Reading an antibody interface on glycine cleavage system H protein

The surface this antibody covers on bacterial glycine cleavage system H protein runs from a helix at the chain's end, past another helix, to neighbouring strands and loops. It mixes acidic side chains, hydrophobic patches and exposed backbone. All structures and binding changes here are computed predictions, not experimental observations.

Target: MSETKYLETHEWYIVDGESFTVGISDFAQGELGDIVYVTLPEIGQEFSKGDAIVEVEATKTVADAYAPMDCVITEVNSNLETAPELINNDPVGDGWMVKAEIKEMDDSGMTYQQYESFIS

Starting antibody Fv: VH: QVQLVQSGAEVKKPGASVKVSCKGSGYTFKSHYMHWVRQAPGQRLEWIGEIRPFSGDTKYNQKFKGRVTLTVDISASTAYMELSSLRSEDTAVYYCARASLFNPDALDIWGQGTLVTVSS VL: DVVMTQSPLSLPVTPGEPASISCRSSQSPPGSNRKPKVNWYLQKPGQSPQLLIYGTSNRASGVPDRFSGSGSGTDFTLKISRVEAEDVGVYYCMQRSDITFTFGQGTKVEIK

H: and L: mark the antibody's heavy and light chains, and residues without a prefix belong to the target. Numbering is sequential along each chain.

Round 1. Problem: What does L:K37H, in CDR-L1, do to the starting design?

Solution: It ranks far worse. L:Lys37 forms salt bridges with Glu55 and Asp64 on the target's strands, whereas the variant cannot be placed reliably. Histidine, shorter and mostly uncharged, probably cannot serve this acidic patch. The start remains the current lead.

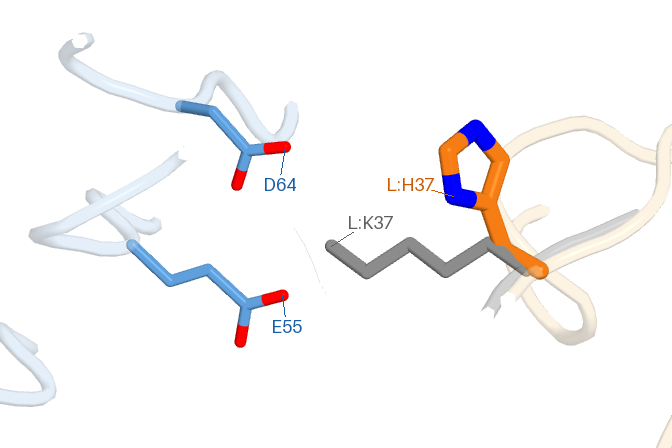
L:K37H overlaid on the earlier pose, with the old side chain gray, the new one orange, and target residues Glu55 and Asp64 blue. These views use one predicted model apiece and draw its polar contacts as dashes; the description keeps to bonds found in a majority of the models.

Round 2. Problem: How does H:F54L, in CDR-H2, fare?

Solution: It is a far poorer predicted binder and is dropped. H:Phe54 rests against Met110, Ser117 and Phe118. The variant's position is uncertain, but leucine may be too small to cover what the flat ring does.

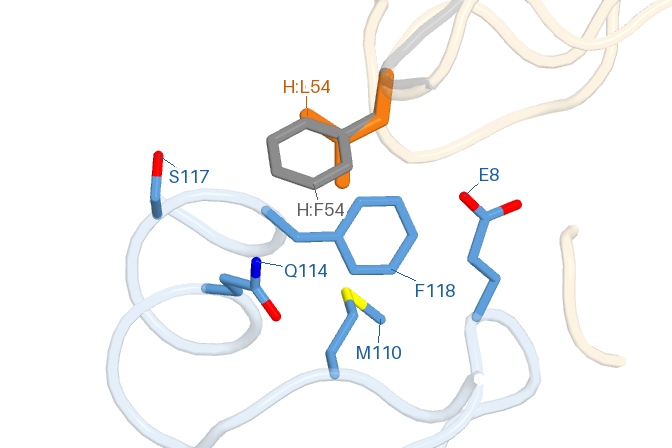
H:F54L on the earlier pose, beside Met110, Ser117 and Phe118.

Round 3. Problem: What follows from H:N103H/L:Y54S, in CDR-H3 and the light framework?

Solution: It ranks about the same, so the current lead stays. H:His103 keeps the asparagine's hydrogen bond to the Val62 backbone and adds packing against Val62, Ala63 and Asp64. L:Ser54 loses the tyrosine's hydrogen bonds to Thr61 and Val62, along with its packing. Gain and loss may cancel.

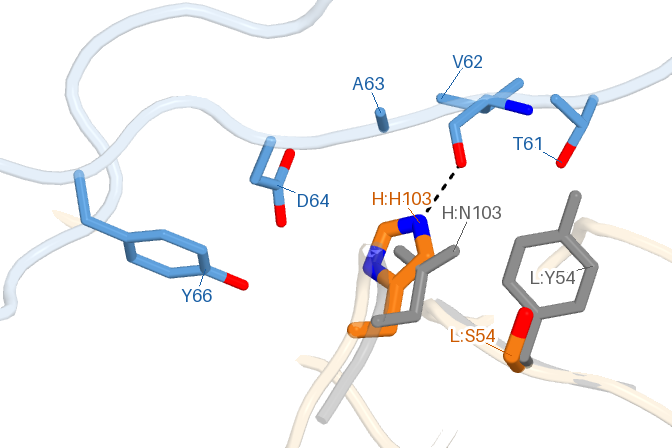
H:N103H/L:Y54S with Thr61, Val62, Ala63 and Asp64.

Round 4. Problem: Where does H:F102R, in CDR-H3, rank?

Solution: Far worse, and it is set aside. H:Phe102 nestles among His10, Ala28, Glu31, Leu32 and Ala63, while arginine yields no dependable complex. This largely nonpolar site probably suits a ring better than a charge, despite the nearby Glu31.

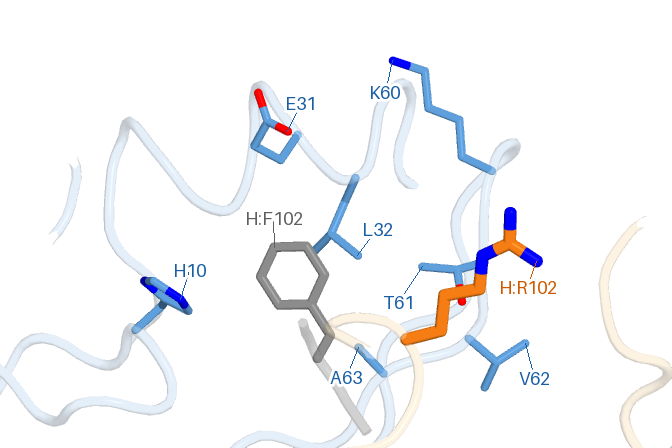
H:F102R on the earlier pose, among His10, Glu31, Leu32 and Ala63.

Round 5. Problem: What is the effect of H:K30S, in CDR-H1?

Solution: It is predicted to bind far worse and is discarded. H:Lys30 hydrogen-bonds to the backbone of Ser117 and Ser120 and lies against Phe118. The variant has no trustworthy placement, and serine is probably too short to reach this helix end.

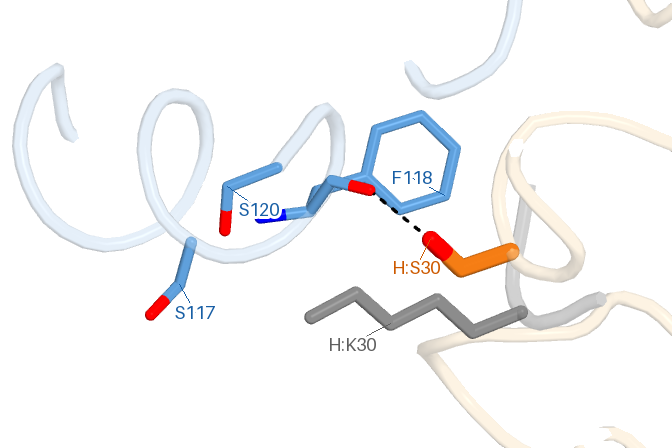
H:K30S beside Ser117, Phe118 and Ser120.

Round 6. Problem: How does the CDR-H2 pair H:R52G/H:F54L compare?

Solution: It ranks far worse and is not kept. H:Arg52 only grazes Glu8, H:Phe54 covers the Phe118 patch, and the variant's arrangement is unresolved. H:F54L was already very costly alone, so the glycine's share is unknown.

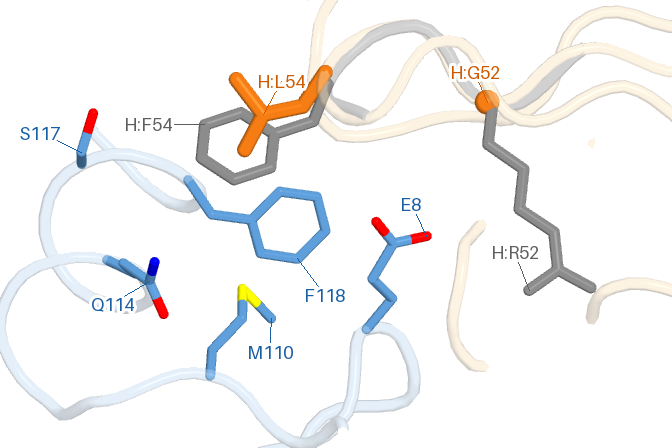
H:R52G/H:F54L on the earlier pose, with Glu8, Met110 and Phe118.

Round 7. Problem: What happens with H:Y33F, in CDR-H1?

Solution: It is a better predicted binder and becomes the current lead. Removing the hydroxyl costs a hydrogen bond to Glu8, but the ring still meets Glu8 and now also Thr9. H:Arg52 settles against Glu8, while L:Asn33 loses its bond to the Glu46 backbone. The added packing may outweigh hydrogen bonds that water can also supply.

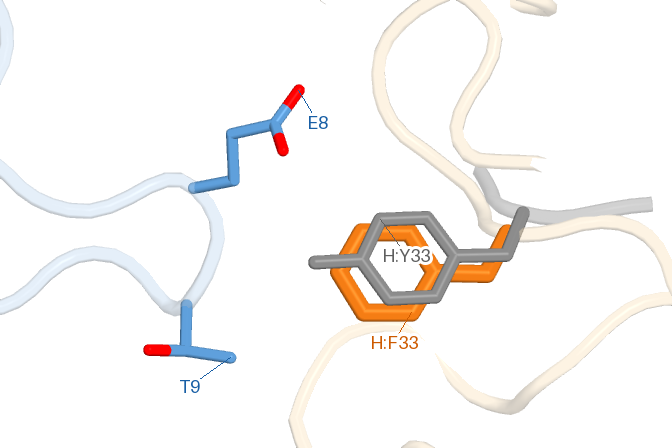
H:Y33F next to Glu8 and Thr9.

Round 8. Problem: How does H:F54V, in CDR-H2, perform?

Solution: It ranks far worse and is dropped. No reliable contacts replace the ring's packing on Met110, Ser117 and Phe118. Taken with leucine, valine suggests that hydrophobicity alone is insufficient here, and that size or aromatic shape matters.

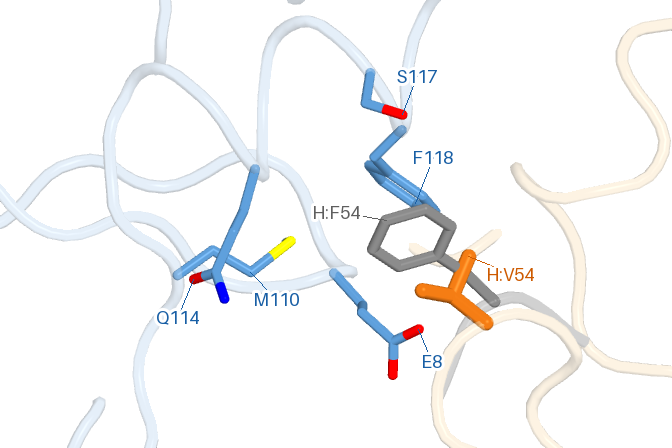
H:F54V on the earlier pose, near Met110, Ser117 and Phe118.

Round 9. Problem: What comes of H:F102S/L:N58L, in CDR-H3 and CDR-L2?

Solution: The pair is predicted to bind far worse and is rejected. H:Phe102 fills the site around Leu32 and L:Asn58 touches Val62, but the variant cannot be positioned with confidence. Round 4 makes the lost ring the likelier cause, though neither replacement is isolated.

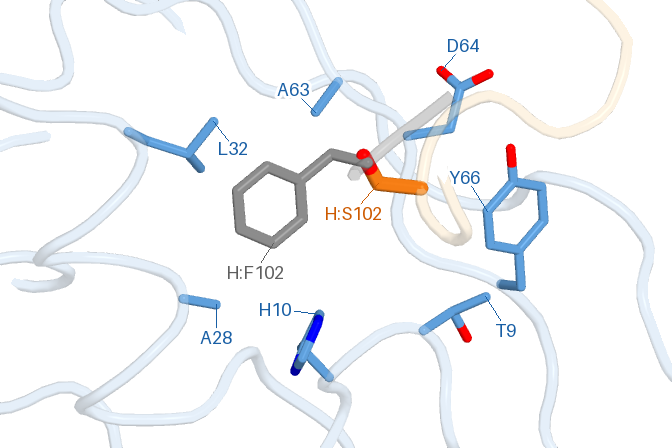
H:F102S with His10, Ala28, Leu32 and Ala63.

Round 10. Problem: Where does H:S31Y/L:S32V, in CDR-H1 and CDR-L1, rank?

Solution: It ranks better, and both replacements join the current lead. Where H:Ser31 touched only Phe118, tyrosine spreads over Phe27, Phe118 and Ile119 and hydrogen-bonds to the Ile119 backbone. L:Val32 gives up the serine's packing and hydrogen bond at Glu46.

Elsewhere, H:Lys30 trades packing on Phe118 for a bond to its backbone, and H:Phe102 and L:Arg96 gain bonds to the backbones of Asp64 and Gly50, respectively. Fuller coverage of the hydrophobic patch is a plausible explanation, but the credit belongs to the pair.

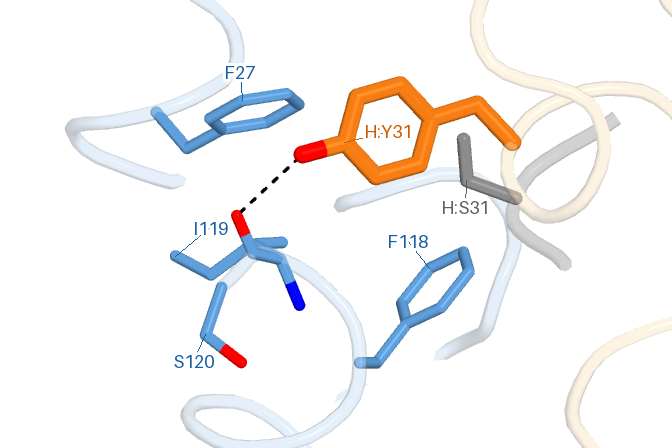
H:S31Y beside Phe27, Phe118 and Ile119.

Round 11. Problem: What does L:V32R, in CDR-L1, change?

Solution: Predicted binding is about level, so valine stays. Arginine forms a salt bridge with Glu46, where valine has no lasting contact. An ion pair on an exposed surface may barely repay the cost of displacing water.

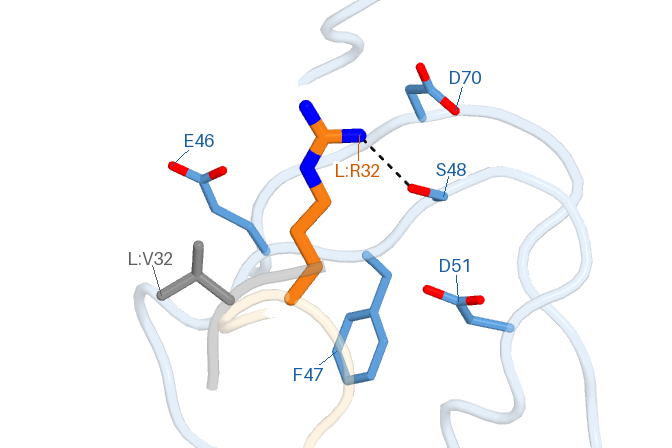
L:V32R near Glu46, Phe47 and Asp51.

Round 12. Problem: How does H:S55K/L:R34H, in CDR-H2 and CDR-L1, fare?

Solution: It is a far poorer predicted binder and is set aside. H:Ser55 hydrogen-bonds to Glu8 through its backbone and side chain, while L:Arg34 lies on Phe47 and pairs with Asp51. The variant's contacts are uncertain. Lysine might crowd Glu8 despite its complementary charge, but either replacement could be responsible.

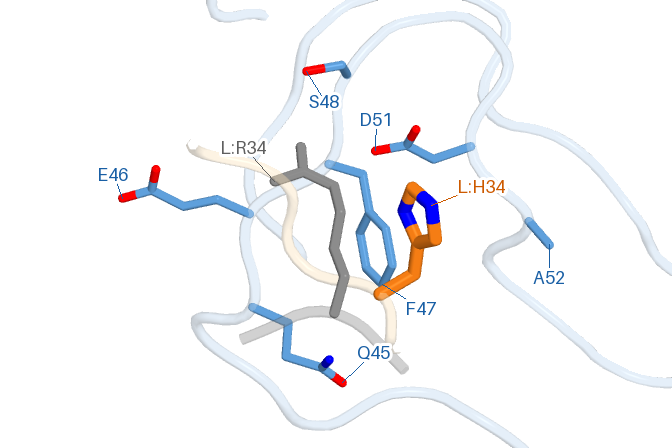
L:R34H on the earlier pose, with Phe47, Ser48 and Asp51.

Round 13. Problem: What about L:R34F alone, in CDR-L1?

Solution: It ranks about the same and is not adopted. Phenylalanine loses the Phe47 contact and the Asp51 salt bridge, and merely brushes Ala52. Those interactions therefore seem dispensable, which shifts suspicion in round 12 toward H:S55K, although histidine is untested alone.

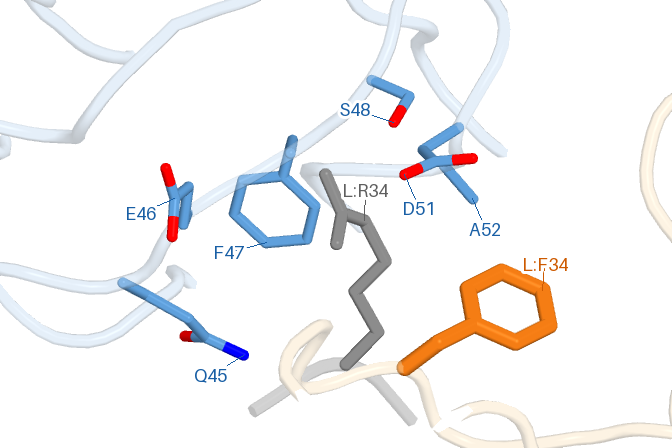
L:R34F near Phe47, Asp51 and Ala52.

Round 14. Problem: What results from H:R52T/L:N33P, in CDR-H2 and CDR-L1?

Solution: It ranks far worse, and the current lead stands. H:Thr52 still touches Glu8 but lacks the salt bridge that arginine now makes. L:Pro33, having no backbone NH, loses the asparagine's backbone bond to Gln45 and only skims Gln45 and Glu46. The bond between H:Phe102 and Asp64 also disappears. Any of these losses could contribute.

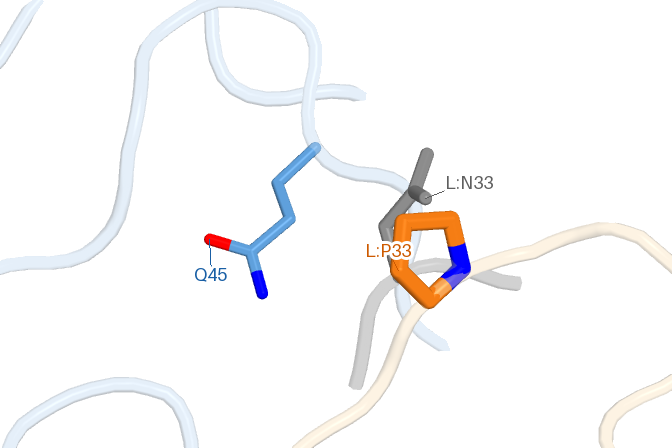
L:N33P beside Gln45.

Round 15. Problem: How does H:P104I, in CDR-H3, compare?

Solution: It is predicted to bind better and becomes the current lead. Proline touches only Tyr66, whereas isoleucine also reaches Thr9 and hydrogen-bonds to Tyr66 through its own backbone. The larger side chain and the freed backbone NH probably both help.

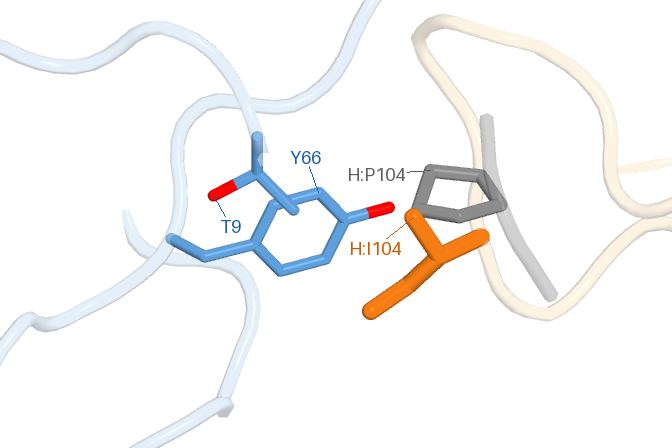
H:P104I with Thr9 and Tyr66.

The best design overall carries H:S31Y/H:Y33F/H:P104I/L:S32V. It ranks far better than the start, and its interface is modelled with confidence.

Final antibody Fv: VH: QVQLVQSGAEVKKPGASVKVSCKGSGYTFKYHFMHWVRQAPGQRLEWIGEIRPFSGDTKYNQKFKGRVTLTVDISASTAYMELSSLRSEDTAVYYCARASLFNIDALDIWGQGTLVTVSS VL: DVVMTQSPLSLPVTPGEPASISCRSSQSPPGVNRKPKVNWYLQKPGQSPQLLIYGTSNRASGVPDRFSGSGSGTDFTLKISRVEAEDVGVYYCMQRSDITFTFGQGTKVEIK

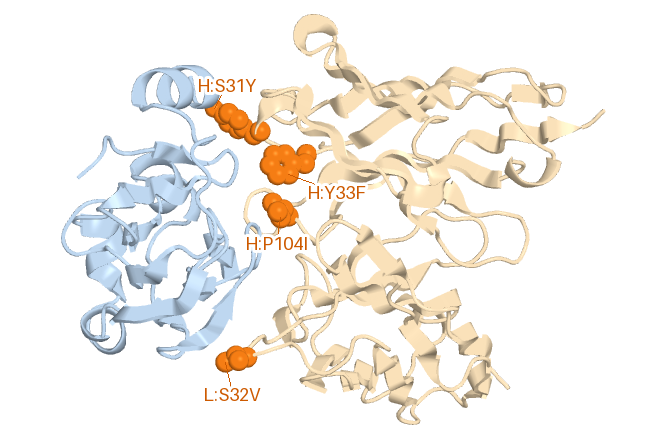
The whole final complex, with the target pale blue, the binder pale orange and side chains that differ from the start as orange spheres.

Against this target, the predictions favor aromatic rings on the nonpolar patches: H:Phe102 near Leu32, H:Phe54 on Phe118 and, tested only alongside L:Val32, H:Tyr31 over Phe27 and Ile119. Around Thr9 they favor hydrophobic H:Phe33 and H:Ile104. They also favor long, positive side chains at H:Lys30, reaching the terminal helix's backbone, and L:Lys37, facing Glu55 and Asp64. Paired replacements suggest, less firmly, keeping H:Arg52 and H:Ser55 by Glu8 and L:Asn33 by Gln45.

The predictions argue against shortening those lysines or exchanging H:Phe54 and H:Phe102 for the smaller or charged residues tried here. Salt bridges to Glu46 or Asp51 make little predicted difference, so a charge appears useful only at particular places on this acidic surface.